# Editing a minibinder against a bacterial glutaredoxin domain-containing protein

The target is a glutaredoxin domain-containing protein from bacteria.

Target sequence: MSELLYITAEDCHLCEHSRTVLDQLGIERRELNVDSDDAMALAARGIPLSFLPVLTDGERVFAYGRFSAKRLAAELGIS

Starting binder: PLSPAEREFLARQLEFMIHGLEEQKREGASEEDLKWSARRMVRYIATQPEFRLVKEDPEFRARLYSILEYLNEILEGDNEIVEALLEEYPPQ

Modelled complex:
């Protein structure tokens, strides 16, 4: 199964908000700092990281910025 | 001149910036959160090499300048990096 990656930065209140949405929906993910080597590799492959946070599987962006539980559940196929 | 792939990537990055900020405002983000996002975007523009290509394309140059003006407004002129970028990318 593809692992979900949650890209964040320090002192990011929006990242804290969207993390609570991920927790609400029970979404497992690996959290990466935007300045980490793994996040830099994502950017090099064309994942846009110009606005944070970002939830991605390394190929597409499922959500970014302030997450909506309803829209994210629909995007991931969670009912 | 920009290649088709370069144009698409730059357009996506600029779209993410605009849409992200507009959505934050629409959803009632605090002034503090907007400033944090603006400072992050200013750093991203200043450090990512793809934005150097913007100078060669009048359309993208104008779009980036508009974004920088908006970021400067959010930051209330209290950011030296955005001020320097505005000087680097003057309007026509």
């Amino acid at each position: 199964m593809s692992e979900l990656l949650y890209i964040t930065a320090e002192d990011c209140h929006l990242c804290e908000h969207s993390r609570t949405v991920l927790d609400q929906l029970g979404i497992e993910r690996r959290e990466l700092n935007v300045d980490s080597d793994d996040a830099m590799a994502l950017a090099a492959r064309g994942i846009p990281l110009s606005f944070l946070p970002v939830l991605t599987d390394g190929e597409r962006v499922f959500a970014y910025g302030r997450f909506s539980a309803k829209r994210l559940a629909a995007e991931l196929g969670i009912s | 001149p920009l290649s088709p792939a370069e144009r698409e990537f730059l357009a996506r990055q600029l779209e993410f910036m605009i849409h992200g900020l507009e959505e934050q405002k629409r959803e009632g983000a605090s002034e503090e959160d907007l400033k944090w996002s603006a400072r992050r975007m200013v750093r991203y523009i200043a450090t990512q090499p793809e934005f150097r290509l913007v100078k060669e394309d009048p359309e993208f140059r104008a779009r980036l300048y508009s974004i920088l003006e908006y970021l400067n407004e959010i930051l209330e002129g209290d950011n030296e990096i955005v001020e320097a970028l505005l000087e680097e990318y003057p309007p026509q």

All structures and outcomes here are predictions, with no binding measurements behind them.

## Around the edges of the interface

Round 1 is E27Q, on binder helix 1, where the glutamate rests against target R66 and forms a salt bridge with it. The prediction is essentially unchanged, so the starting design remains the baseline. Glutamine keeps the contact without the charge, which suggests that this salt bridge contributes little.

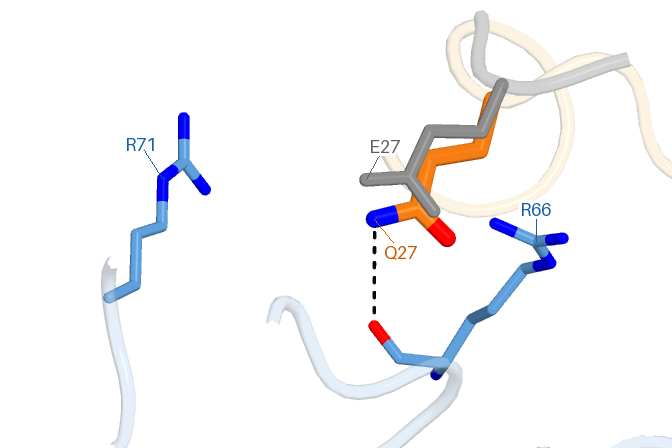
Binder edit E27Q beside target R66 and R71, with the old side chain in gray, the new one in orange and target residues in blue. Only one of the repeated predictions is pictured each time, with dashes for its possible hydrogen bonds; a bond that most other predictions lack is treated as absent in the text.

Round 2, Y44F, removes the hydroxyl from a helix 2 tyrosine that lies against target L49 and S50. It comes out level, and Y44 stays. Phenylalanine keeps those neighbors and also reaches target A43, so the ring probably matters more than the hydroxyl.

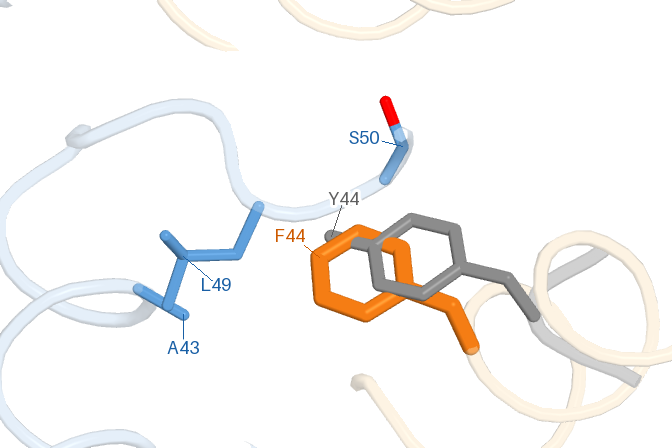
Y44F with target A43, L49 and S50.

In round 3, D33V replaces a helix 2 aspartate that touches and hydrogen bonds to target H13. The modelled interface holds steady, and the edit is not kept. Valine still touches H13 but cannot make the bond, and binder E27 loses contact with target R66. Neither interaction seems essential.

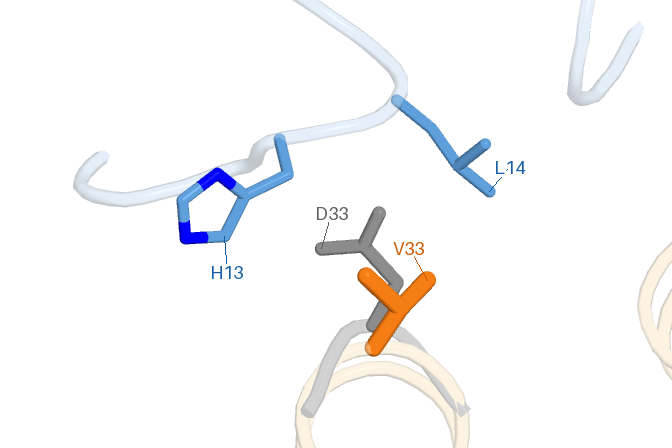
D33V next to target H13 and L14.

## Helix 1 opposite target Y64

Round 4 tries G20R, at a helix 1 glycine that only grazes target F51 and Y64. The design comes out behind in the prediction, so glycine stays. Arginine contacts both rings and hydrogen bonds to Y64, but the surroundings shift: despite some gains along helix 2, binder Q13 loses its hydrogen bond to target S50, and binder H19 and Q24 part from target Y64 and L14, respectively. The long, charged side chain may be too much for this space.

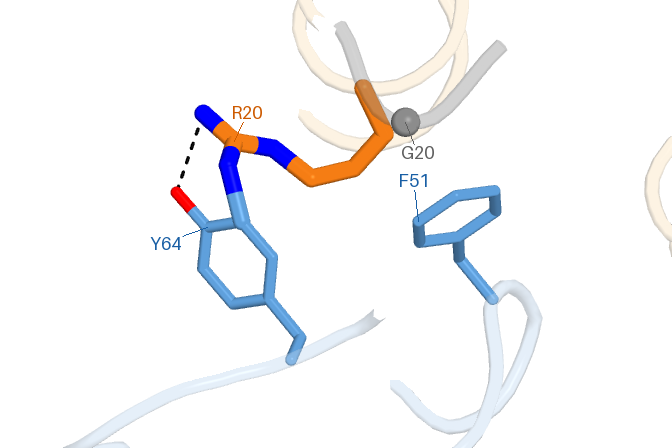
G20R facing target F51 and Y64.

Round 5, F16K, changes a helix 1 ring that nestles against target P48, V61 and Y64. The modelled interface deteriorates, and the edit is dropped. Lysine reaches P48 and Y64 but not V61, and the salt bridge between binder R40 and target D35 disappears. A flexible, charged chain is probably a poor substitute for a ring on this largely nonpolar patch.

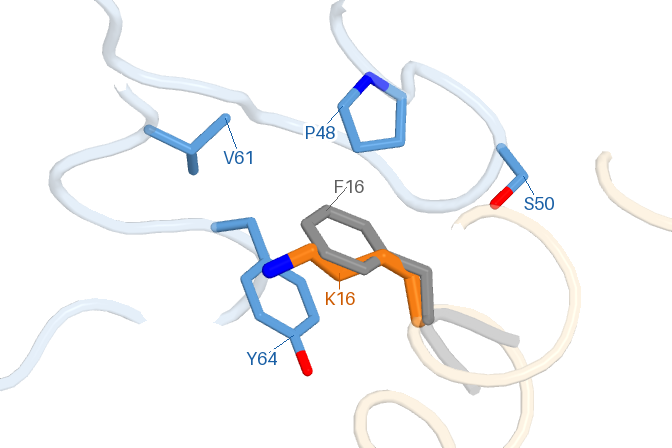
F16K among target P48, S50, V61 and Y64.

## The loop between helices 1 and 2

Round 6 makes the edit A29I in the binder loop, where alanine has no lasting contact with the target. The modelled interface improves, and this becomes the baseline. Isoleucine reaches target R66, likely lying along the nonpolar part of its side chain.

Nearby, binder E23 gains a hydrogen bond to target Y64, while binder Q24 leaves target L14 to meet G65 and bond to the R66 backbone. Binder Q13 loses its hydrogen bond to target S50, and binder H19 its contact with target Y64. The benefit may come from this resettling as well as from isoleucine itself.

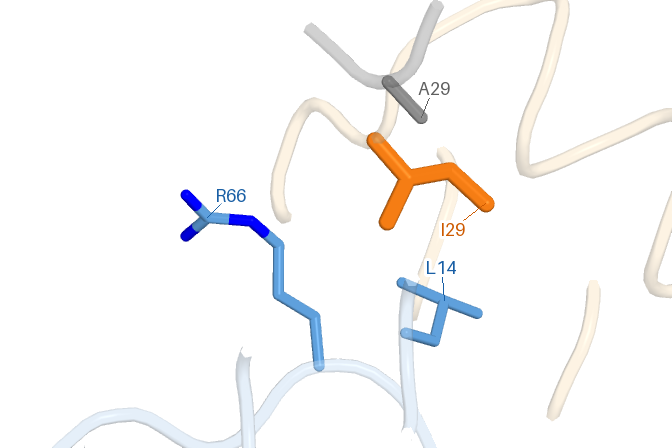
A29I near target L14 and R66.

Round 7, I29L, swaps the isoleucine resting on target R66 for its isomer. The two tie in the prediction, and I29 stays. Leucine leans on target L14 instead, while binder Q13 bonds to the target G46 backbone and binder R40 pairs with target D35. A hydrophobic group of this size can apparently use either neighbor.

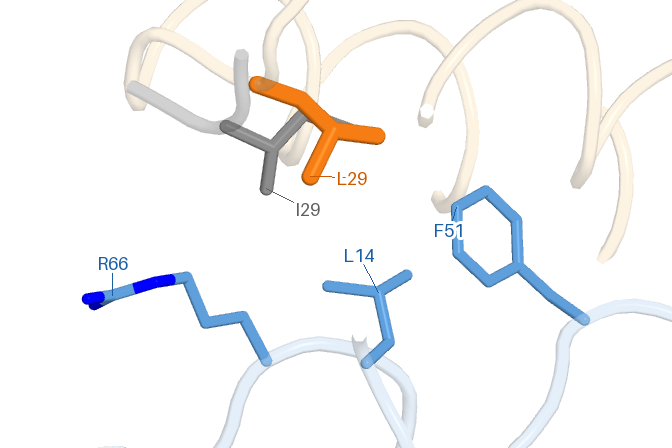
I29L with target L14, F51 and R66.

Round 8 shortens that same R66-facing isoleucine by a carbon, with I29V. The edit is computed to be unfavorable and is set aside. Valine touches both target L14 and R66, and binder D33 gains a hydrogen bond to target H13 as binder E23 loses its bond to target Y64. The contacts alone do not explain the result, though valine may fill the space less completely.

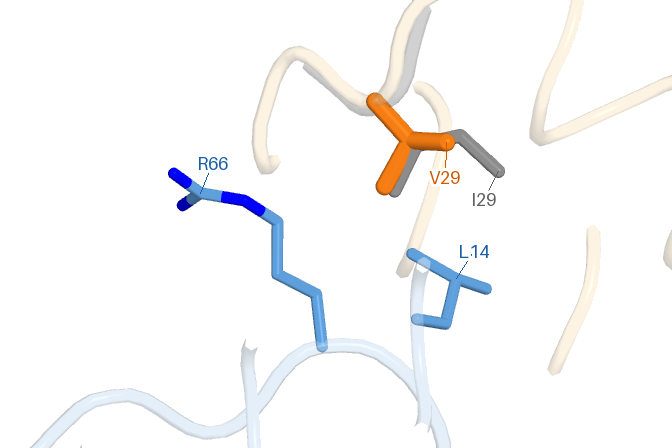
I29V alongside target L14 and R66.

## The two ends of helix 1

Round 9 is F9Y, early in helix 1, where phenylalanine lies against target G46. The prediction hardly moves, and the baseline stands. Tyrosine keeps that contact and hydrogen bonds to the target A43 backbone, but binder R12 loses its bond to the target G46 backbone, and binder I29 shifts from target R66 to L14. The gains and losses may cancel.

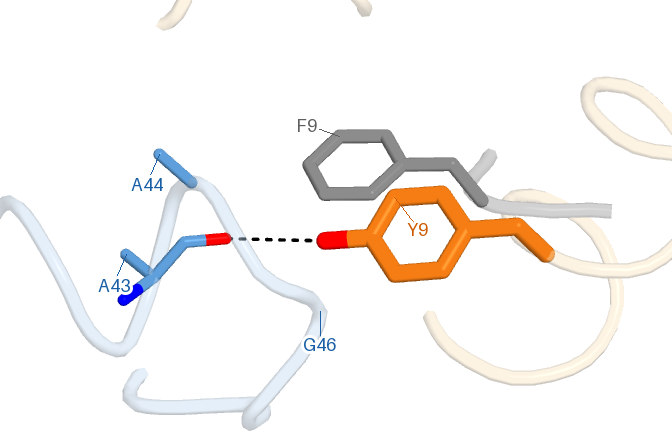
F9Y beside target A43, A44 and G46.

In round 10, E23K reverses the charge of a glutamate that hydrogen bonds to target Y64 and forms a salt bridge with target R71. The computed result is about even, so E23 remains. Lysine gives up both interactions and puts a positive charge near R71, while binder D33 engages target H13. Solvent exposure may soften the repulsion, but the contacts leave the tolerance unexplained.

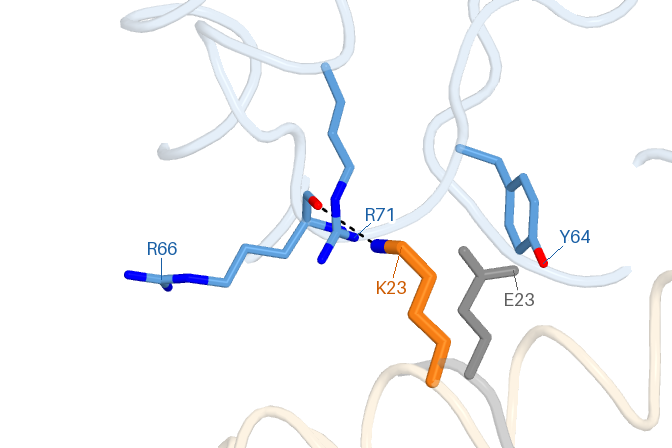
E23K with target Y64, R66 and R71.

Round 11 returns to the ring over target G46 with F9H. The modelled interface is much the same, and phenylalanine is retained. Histidine preserves the contact, suggesting that a smaller, more polar ring serves about as well here.

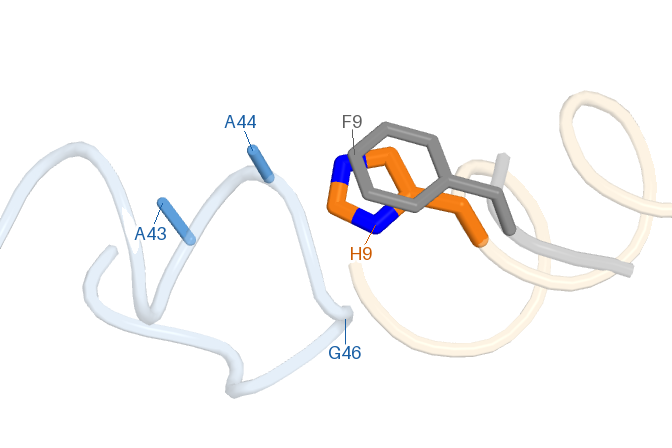
F9H near target A43, A44 and G46.

## Around the target loop from L49 to L52

Round 12 introduces R40H on helix 2. In the current baseline, the arginine lies against target V34 and L52. The design comes out far ahead in the prediction and becomes the new baseline.

Histidine keeps those contacts, adds target S50 and hydrogen bonds to the backbone of target L49. Elsewhere, binder I29 picks up target L14, and binder D33 bonds to target H13. The compact ring probably fits this loop more closely than a flexible arginine, presenting a polar nitrogen to the backbone with less freedom to lose on binding.

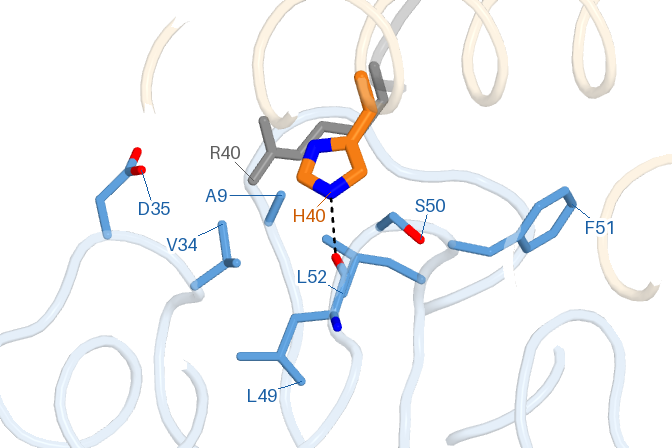
R40H amid target V34, D35, L49, S50, F51 and L52.

Round 13, G20A, adds a methyl group to the helix 1 glycine that skims target F51 and Y64. The edit is computed to be favorable and joins the baseline. Alanine sits against both rings, although binder Q13 loses touch with target P48. Taken with G20R, this suggests a gap suited to a small nonpolar group. Alanine also favors a helix more than glycine does, which may help.

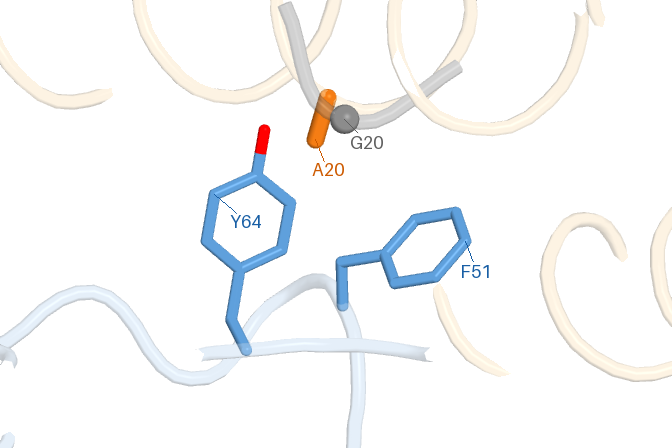
G20A opposite target F51 and Y64.

Round 14 makes the edit M41A on helix 2, where methionine covers target S50 and F51. The modelled interface deteriorates, so M41 stays. Alanine falls short of F51 and scarcely reaches S50. Binder Q24 also loses its contact and backbone hydrogen bond with target Y64, though binder Q13 and E23 gain contacts with target P48 and Y64, respectively. The likely cost is a hollow beside F51.

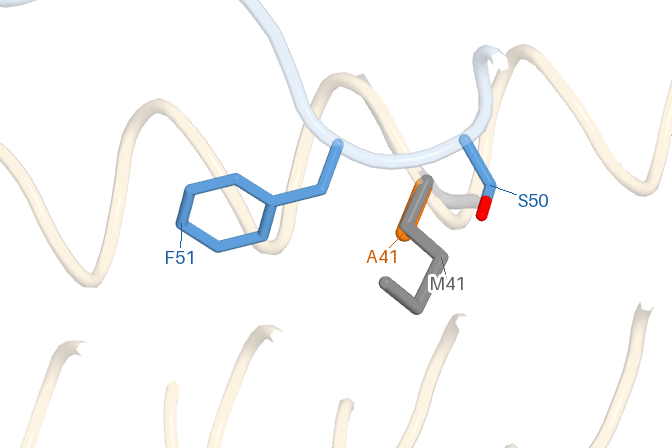
M41A with target S50 and F51.

## Near target G46 to S50, and the binder's outer surface

Round 15 tries F9W, enlarging the ring that meets target G46. It draws level with the baseline in the prediction and is not adopted. Tryptophan trades that contact for a hydrogen bond to the target A43 backbone, while binder R12 and Q13 settle against target G46 and P48, respectively. This position seems indifferent among the rings tried.

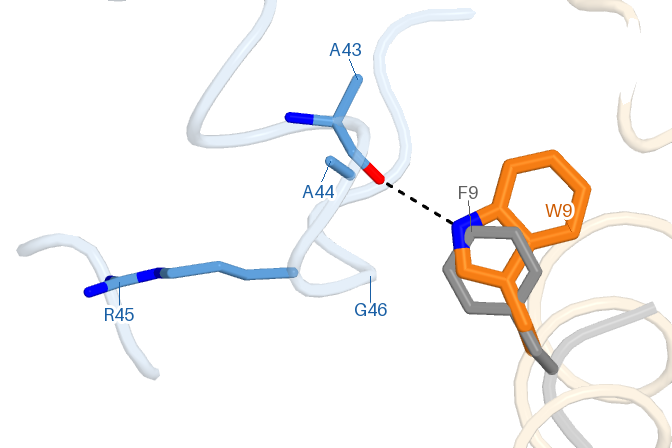
F9W along target A43, A44, R45 and G46.

In round 16, Q13N shortens a helix 1 glutamine that hydrogen bonds to the target G46 backbone. The edit is computed to be neutral, and Q13 stays. Asparagine loses the bond and only brushes target G46 and P48, so that bond probably adds little.

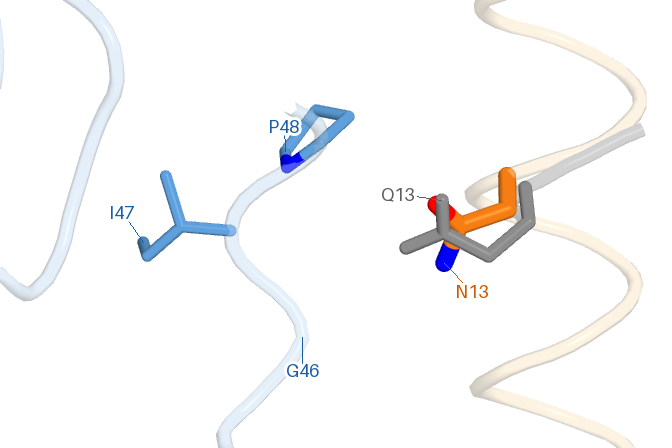
Q13N beside target G46, I47 and P48.

Round 17, E87R, reverses a charge on binder helix 5 that has no consistent partner on the target. The prediction shows no real change, and the baseline is kept. Arginine finds no partner either, as expected for a site away from the interface.

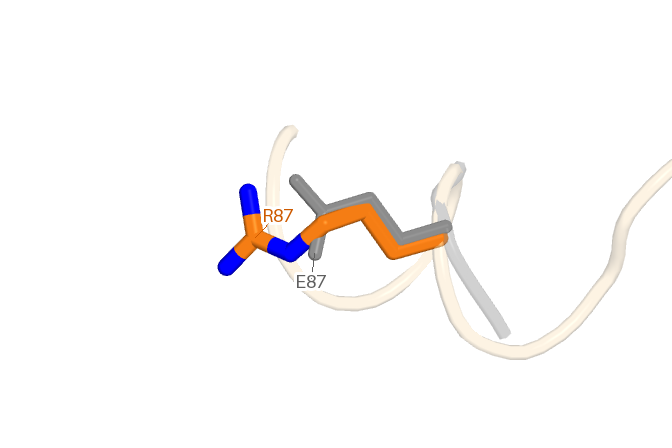
E87R, with no target residue near enough to be drawn.

Round 18 is M17K, at a helix 1 methionine resting against target S50. It comes out behind in the prediction and is discarded. Lysine still touches S50, so the contacts offer no explanation. One possibility is the cost of partly burying a charge where a nonpolar chain used to sit.

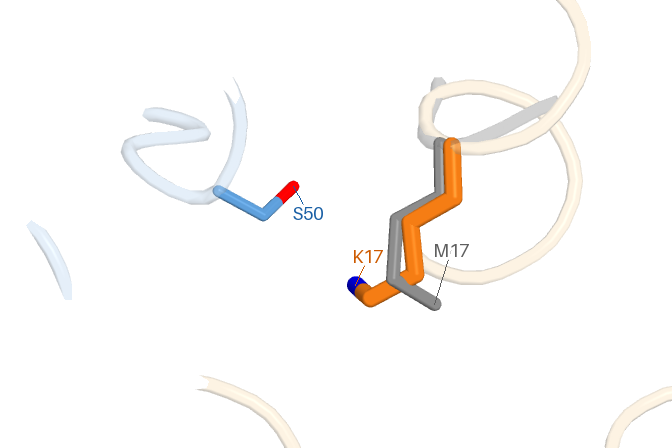
M17K next to target S50.

## The interface as a whole

The best design carries A29I, R40H and G20A. It comes out far ahead of the start in the prediction, and its interface is modelled with confidence.

Final binder: PLSPAEREFLARQLEFMIHALEEQKREGISEEDLKWSARHMVRYIATQPEFRLVKEDPEFRARLYSILEYLNEILEGDNEIVEALLEEYPPQ

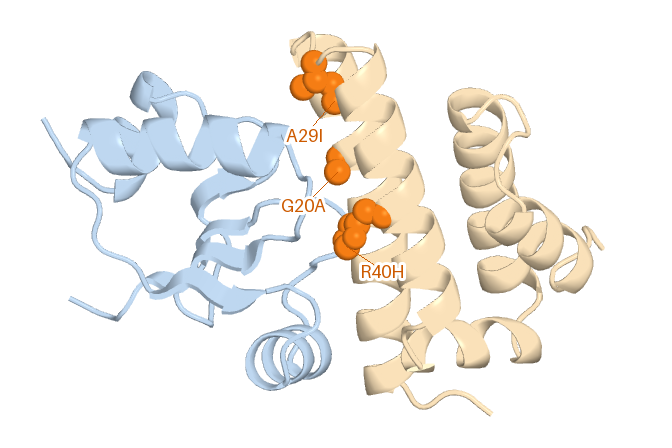
The final complex, with the target in pale blue, the binder in pale orange and the side chains that differ from the start as orange spheres.

The predictions favor a binder that closely covers the target's P48 to L52 loop and Y64, mostly with uncharged side chains. On the binder, that means an aromatic ring at 16, methionine rather than lysine at 17, a small alanine at 20 and a long nonpolar chain at 41. Histidine at 40, which lies against the loop and bonds to its backbone, gives the largest computed gain. At binder position 29, isoleucine or leucine is favored for reaching target L14 or R66.

Binder L21, Q24 and S37 also surround target F51, binder W36 lies across target A9, D11, C12 and L52, and binder R43 forms a salt bridge with target D35. No edit tests these positions, so their individual worth is unknown.

The edges look more permissive. Binder positions 9 and 44 accept the other rings tried, and removing individual hydrogen bonds or salt bridges at 13, 23, 27 or 33 makes little predicted difference. The changes that the predictions disfavor are lysine at 16 or 17, a bulky arginine at 20, and shrinking 29 to valine or 41 to alanine.